# Designing a minibinder against a Domibacillus esterase

The target is an esterase from Domibacillus, or possibly one domain of it: MTNKEVKSEVPPNFKELKKSADRKSNWRGRLDAVEELGQSKSESTIKLLKRIMATDTVFKVQDAAYRELKKWGEDVSQPPKKKGDAIKDVSKILLRIKKSLPKDHTFDEFEEKLKKMRLDVYDTYEGEKGAEFGKWLKETWESLRAK

The starting design is a helical minibinder of 94 residues: SFSEFEREIIREAFYLAAELMEIKLEEAESLEELKEEIEDVLKEFKEYLKQANLLDPEIERILAQALRDVRKAVKKEDVKKAIKKFKKAFREYL

Modelled complex:
Amino acid sequence: MTNKEVKSEVPPNFKELKKSADRKSNWRGRLDAVEELGQSKSESTIKLLKRIMATDTVFKVQDAAYRELKKWGEDVSQPPKKKGDAIKDVSKILLRIKKSLPKDHTFDEFEEKLKKMRLDVYDTYEGEKGAEFGKWLKETWESLRAK
Amino acid sequence: SFSEFEREIIREAFYLAAELMEIKLEEAESLEELKEEIEDVLKEFKEYLKQANLLDPEIERILAQALRDVRKAVKKEDVKKAIKKFKKAFREYL
Repeated sequence: MTNKEVKSEVPPNFKELKKSADRKSNWRGRLDAVEELGQSKSESTIKLLKRIMATDTVFKVQDAAYRELKKWGEDVSQPPKKKGDAIKDVSKILLRIKKSLPKDHTFDEFEEKLKKMRLDVYDTYEGEKGAEFGKWLKETWESLRAK
Repeated sequence: SFSEFEREIIREAFYLAAELMEIKLEEAESLEELKEEIEDVLKEFKEYLKQANLLDPEIERILAQALRDVRKAVKKEDVKKAIKKFKKAFREYL
């Protein structure tokens, strides 16, 4: 196998792709990086995609890494789709943020505080919930027992 | 000084950054790559804390020392020692 599909070299922008793939605040950027990494099979890109498949908090990103690895013939199993708790104890985290605000705060203030203090949690649930994220976050905030 | 809630956020961010630095130490194929990636982790950790208003002068001093130690490194073992020193200093801060 000597064509460009079997490359021994990393892509020229590999440093930028690794940085995007490691950014916990931008699941879309991680997804784009995974898909671009999938264009250049190498020892380094295989290793990086295996780590992303195993560890990313957003299933879409994990699954994209899996698909690129399978395309290359790697012996990997599809990661299980996450149910409910993409981040352990997310309800406790959100409650602590709600409690850190005045009792009469608005949802917008809660959302801004969450983004400021735990952008990684915000990003993970935006990626996991998709179109339902805004509704889920507001309903969760309303249901939290603050006081 | 920071509340218990704020300290928990700082502690969690530190553990995530420390874990990523260990991954970079294992994955890097050259000293140049390792130094750049560790600097990026430290800078992103600092920026996260700054945006959350969790960056005080003592944290800044610890981070500045770690960046200096990494930049001066001439071999991978120097970077490993810098990471160890950084982690020790930050744990003592916490």

The site is mostly helical and rich in lysine and arginine. One part comprises the target's F14, K15, K18, K19, D22 and R23, and another its E43, S44, K47, L48 and R51. The rest includes I93, R96, I97, S100, K113, K116, M117, R118 and D120. Of these, only R23 and R118 lie in loops. The binder meets this surface with its first two helices and the loop after each.

Every structure and binding outcome described here is computed, not measured. Each trial alters the current lead, initially the starting design, and is compared with it.

## Trial 1: L20R

In this model, L20R appears to leave the binder worse at binding the target. The binder's L20, in helix 1, rests against the target's D22. Arginine might seem a natural partner for aspartate, but it only grazes D22 and forms no salt bridge. The likely cost is a snug contact given up for little in return, so leucine stays.

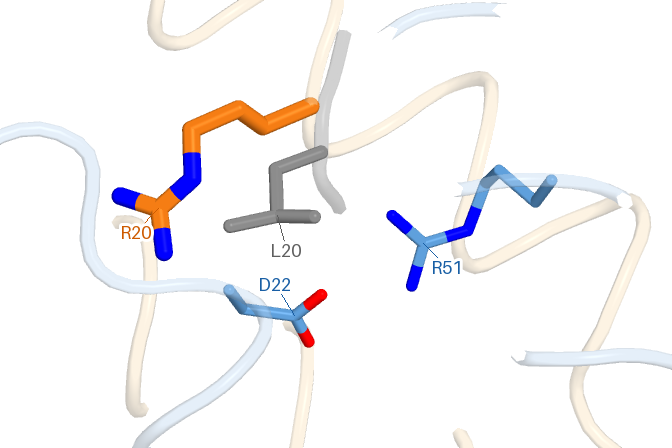
L20R beside the target's D22 and R51, with the old side chain in gray, the new one in orange and target residues in blue. Only one of the repeated predictions is pictured each time, with dashes for its possible hydrogen bonds; only those that persist from model to model count as bonds in the text.

## Trial 2: A52L+N53M

With A52L+N53M in place, the binder is predicted to underperform the current lead. At position 52, at the end of helix 2, leucine keeps alanine's contact with the target's M117 and also reaches K116. In the following loop, however, methionine loses asparagine's contact with K116 and finds no lasting partner. Either change could be responsible, and both are dropped.

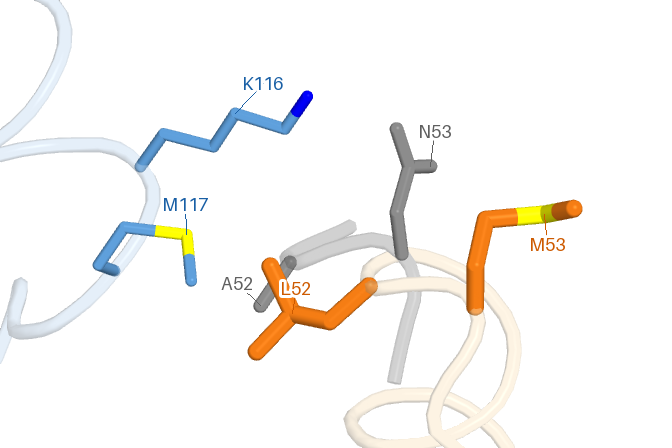
A52L+N53M with the target's K116 and M117.

## Trial 3: E12Y

Variant E12Y is predicted to preserve affinity. The binder's E12, in helix 1, only brushes the target's R118, whereas tyrosine lies against it and hydrogen-bonds to D120. Meanwhile, the binder's N53 loses contact with K116. Gains and losses may cancel, and the change is not kept.

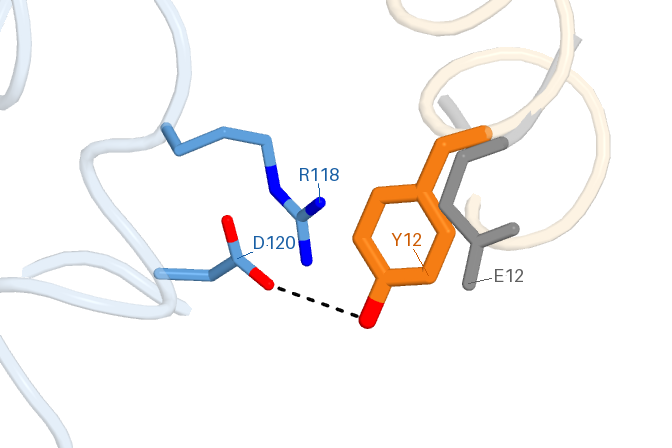
E12Y with the target's R118 and D120.

## Trial 4: I9V

The prediction for I9V is that it binds the target better. Isoleucine at this helix 1 position touches the target's M117 and R118. Valine, a carbon smaller, keeps M117, and the binder's F5 now reaches that methionine too. Trimming the side chain may let the hydrophobic residues settle together more closely. I9V enters the current lead.

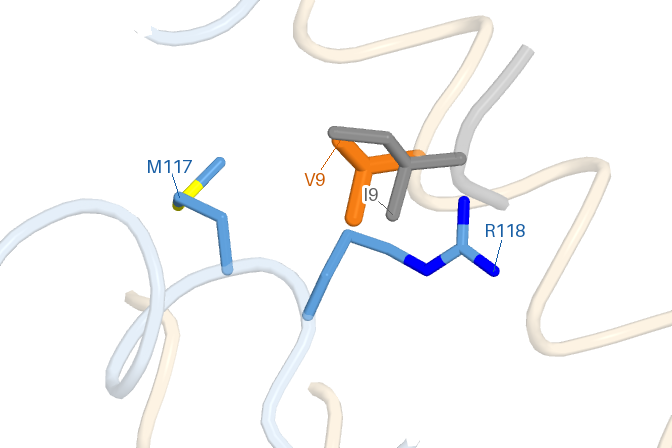
I9V with the target's M117 and R118.

## Trial 5: E37D

E37D appears to improve binding in the model. Both acids form a salt bridge from helix 2 to the target's K18. Elsewhere, the binder's E26 gains a backbone hydrogen bond with K47, its E36 loses a salt bridge to K15, and its E29 comes near the like-charged E43. The shorter acid may seat the binder differently, though these mixed shifts do not clearly explain the gain. E37D is carried forward.

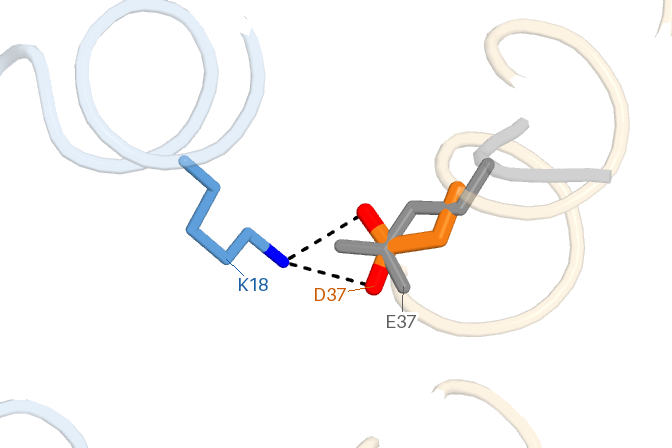
E37D with the target's K18.

## Trial 6: E8I

With E8I in place, the binder is expected to match the current lead. Position 8, in helix 1, trades a salt bridge with the target's R96 for nonpolar contact with the same residue. The binder's E12 now bridges to both R96 and R118, which plausibly compensates. Its E29 also pairs with K47, while E26 loses its hydrogen bond there. The current lead is unchanged.

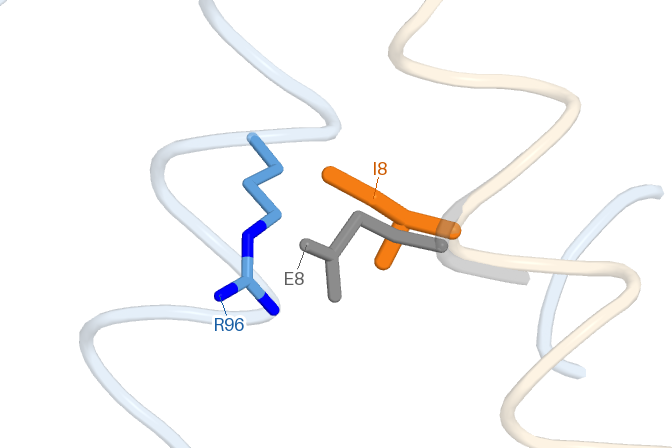
E8I with the target's R96.

## Trial 7: E12W+K24R

Variant E12W+K24R is predicted to lower affinity sharply. Tryptophan at position 12 lies against the target's R118 and D120. At position 24, also in helix 1, lysine bridges to the target's D22 while sitting near the positive R51. Arginine keeps the bridge but comes close to K18 as well. The binder's E27 and L54 lose contact with K47 and M117, respectively, despite new salt bridges elsewhere. Added repulsion or tryptophan's bulk could be at fault, and neither change is kept.

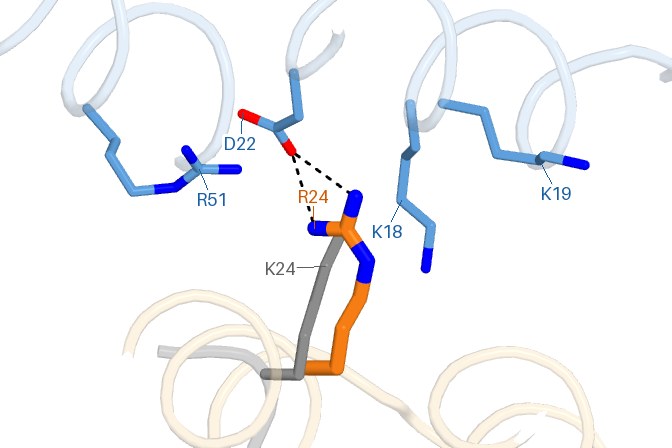
K24R with the target's K18, K19, D22 and R51.

## Trial 8: E27D

For E27D, the prediction is weaker binding. The binder's E27, at the end of helix 1, lies along the target's K47 and R51 and forms a salt bridge with R51. Aspartate pairs with K47 instead and loses R51, and the neighbouring E26 loses its backbone hydrogen bond. The charge is the same, so reach seems to matter here. Glutamate stays.

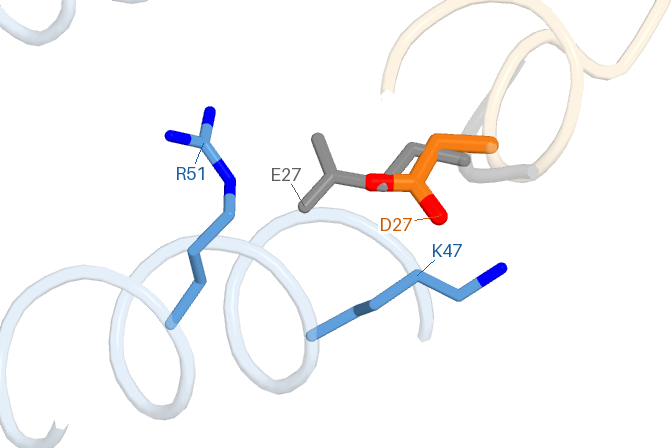
E27D with the target's K47 and R51.

## Trial 9: E29F+Q51R

In this model, E29F+Q51R appears to make the binder better at binding the target. The binder's E29, in the loop after helix 1, sits near the target's negative E43. Phenylalanine removes that like-charge pairing and rests against E43, S44 and K47.

In helix 2, the binder's Q51 only grazes the target's K116, whereas arginine hydrogen-bonds to the backbone of K115 and K116 and touches L119. Both changes look helpful, but the credit cannot be divided. They join the current lead together.

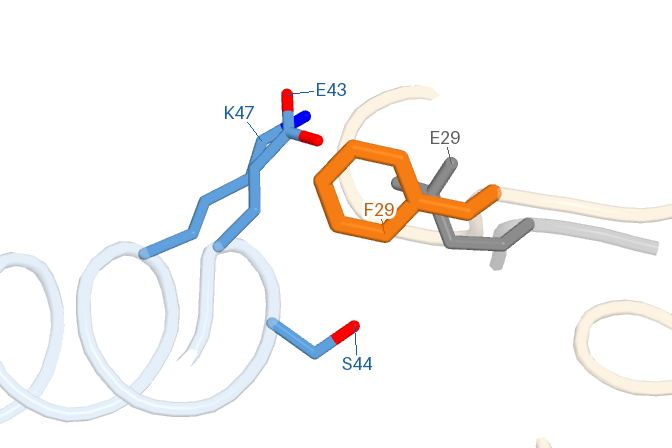
E29F with the target's E43, S44 and K47.

## Trial 10: K24Q

With K24Q in place, the binder is predicted to fall far behind the current lead. Glutamine avoids the like-charge encounter with the target's R51 and hydrogen-bonds to K18 and D22, but gives up the D22 salt bridge. The binder's F29 and D40 also lose contact with K47 and K19, respectively, although D37 gains a bridge to K15. Lysine's pairing with D22 seems worth much more than the repulsion it brings, and it stays.

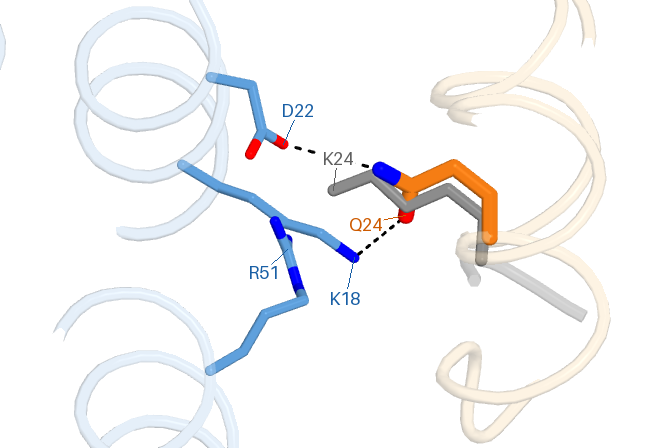
K24Q with the target's K18, D22 and R51.

## Trial 11: E27T+R71K+E77N

Variant E27T+R71K+E77N is predicted to have much lower affinity. Threonine at position 27 makes a backbone hydrogen bond with the target's K47 but loses R51 entirely. The binder's L20, E26 and D40 lose interactions too. Positions 71 and 77, in helices 3 and 4, have no lasting target contact before or after. That makes E27T the main suspect, though effects on the fold cannot be excluded. All three are discarded.

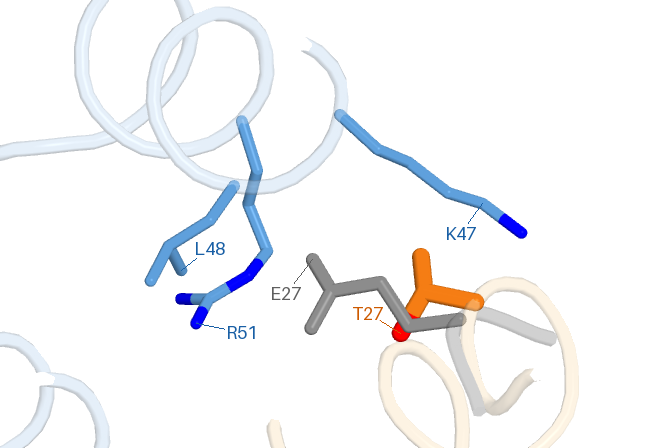
E27T with the target's K47, L48 and R51.

## Trial 12: E27T+K43E

E27T+K43E is computed to bind the target far worse. Threonine touches the target's K47 and makes the backbone hydrogen bond, but again leaves R51 unengaged, and the binder's E26 loses its bond to K47. The binder's position 43, in helix 2, stays clear of the target with either charge. Suspicion again falls on position 27, and the current lead stands.

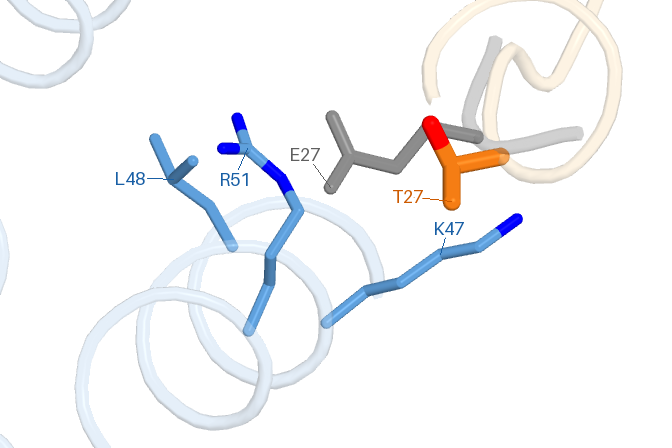
E27T with the target's K47, L48 and R51.

## Trial 13: E8I+A13N+N53E

E8I+A13N+N53E appears to strengthen binding in the model. As before, isoleucine at position 8 leans on the target's R96 while the binder's E12 bridges to R96 and R118. Asparagine at position 13, in helix 1, lightly touches M117, R118 and D120, where alanine had no lasting contact. Glutamate at loop position 53 keeps the contact with K116 and adds a salt bridge. The binder's F5 gains K113, while V9 and D40 lose interactions with R118 and K15, respectively.

E8I alone was neutral in an earlier lead, so the K116 bridge is an attractive explanation, but no trial isolates it. All three changes are carried forward.

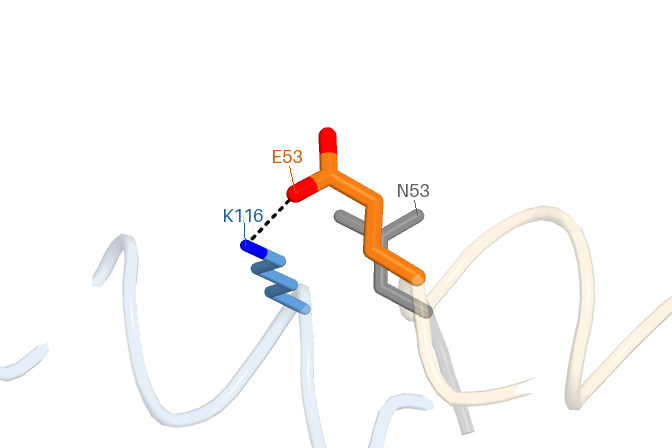
N53E with the target's K116.

## Trial 14: E33M

With E33M in place, the binder is predicted to be level with the current lead. The binder's E33, in helix 2, forms a salt bridge with the target's K18, whereas methionine only skims F14 and K18. The bridge may be dispensable because the binder's D37 also pairs with that lysine. The change is not adopted.

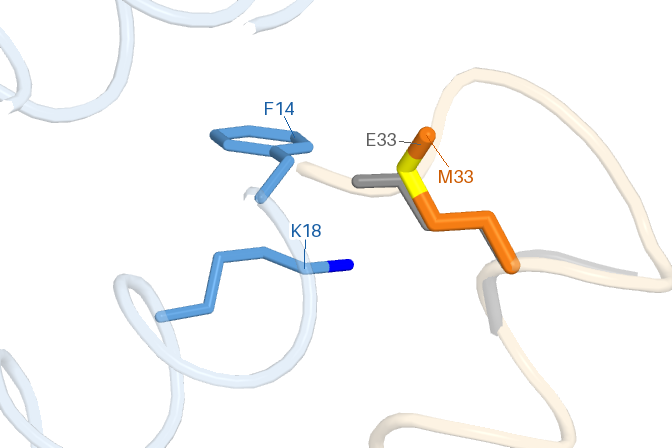
E33M with the target's F14 and K18.

## Trial 15: E27T+D40N

Variant E27T+D40N is expected to lower affinity. Threonine again offers only a backbone hydrogen bond with the target's K47, and the binder's E26 loses its own. At position 40, in helix 2, asparagine touches K19 as aspartate did, but without a complementary charge. The missing R51 bridge is the likelier cause, though both changes may contribute. Neither is kept.

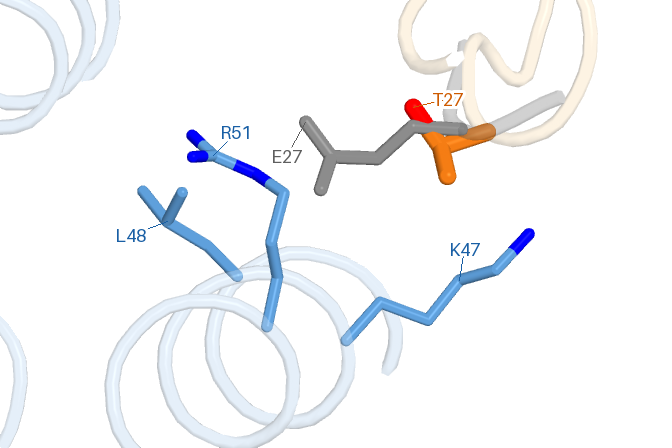
E27T with the target's K47, L48 and R51.

## Trial 16: Y15D+L16V+K24Q

The prediction for Y15D+L16V+K24Q is that it binds less well. All three positions lie in helix 1. Position 15 has no lasting target contact either way, and position 16 shifts its faint contacts from the target's R118 and D120 to the target's K24 and D120. Glutamine at binder position 24 again replaces the D22 salt bridge with hydrogen bonds to K18 and D22, which probably drives the loss. The contacts do not explain why the drop is milder than in trial 10. The current lead is retained.

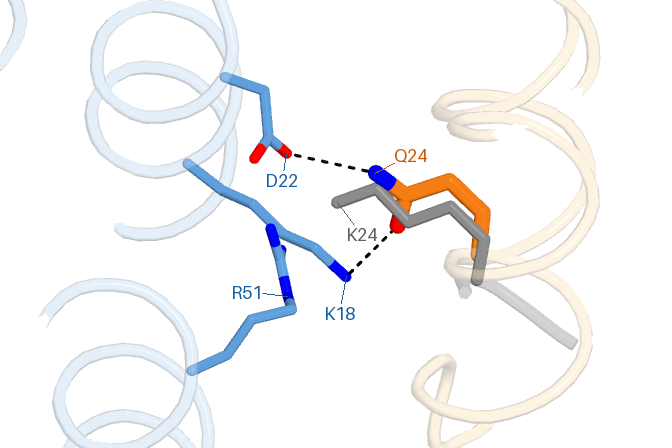
K24Q with the target's K18, D22 and R51.

## Trial 17: E27T+D40N+E77N

In this model, E27T+D40N+E77N appears to leave the binder worse at binding the target. Threonine keeps only a backbone hydrogen bond with the target's K47, asparagine at position 40 still touches K19, and position 77 remains off the interface. The binder's E36 gains contact with K15, while E26 loses its bond to K47. Losing R51 is again the likely cause, and the changes are dropped.

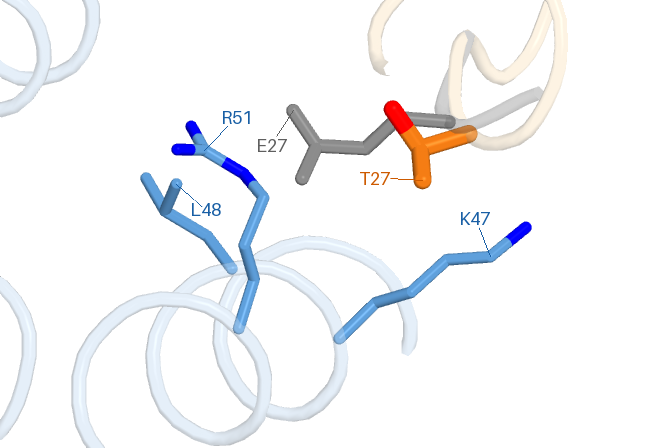
E27T with the target's K47, L48 and R51.

## The final design

The best design comes from trial 13 and carries E8I+I9V+A13N+E29F+E37D+Q51R+N53E. It is predicted to bind far better than the start, with a confidently modelled interface.

Its sequence is: SFSEFERIVIRENFYLAAELMEIKLEEAFSLEELKEDIEDVLKEFKEYLKRAELLDPEIERILAQALRDVRKAVKKEDVKKAIKKFKKAFREYL

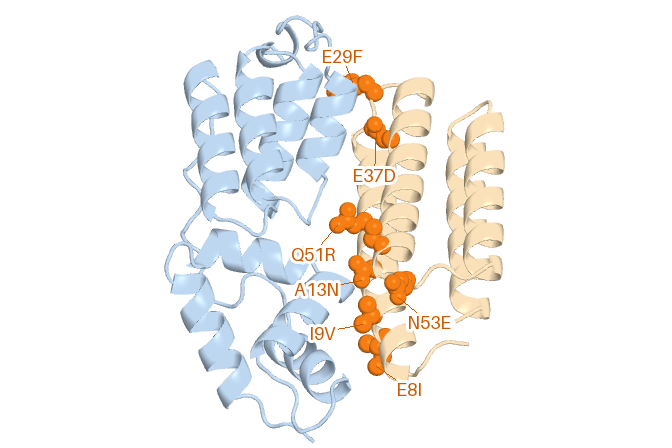
The final complex, with the target in pale blue, the binder in pale orange and side chains that differ from the start as orange spheres.

## What this target wants from a binder

The predictions favor a lysine at binder position 24 to pair with the target's D22, and a glutamate at position 27 long enough to reach the target's R51. Leucine at position 20 is preferred to arginine beside D22.

Acidic side chains suit the rest of this positive surface. The binder's E12 pairs with R96 and R118, D37 with K18, E44 with R23 and E53 with K116, while E33 appears replaceable. Length needs choosing site by site, since aspartate is favored at position 37 and glutamate at 27.

Nonpolar contacts complete the modelled interface. The binder's F5 lies against R96, I97, S100, K113 and M117, with a compact V9 beside it and I8 against R96, while Y48 hydrogen-bonds to the backbone of M117. F29 covers E43, S44 and K47. It was only tried together with Q51R, whose contacts are not evident in the final model.

The predictions argue against shortening position 27 or neutralizing position 24 and, less directly, against arginine at 24 combined with tryptophan at 12. They also suggest that an added contact is no sure gain, especially when it displaces a well-placed salt bridge.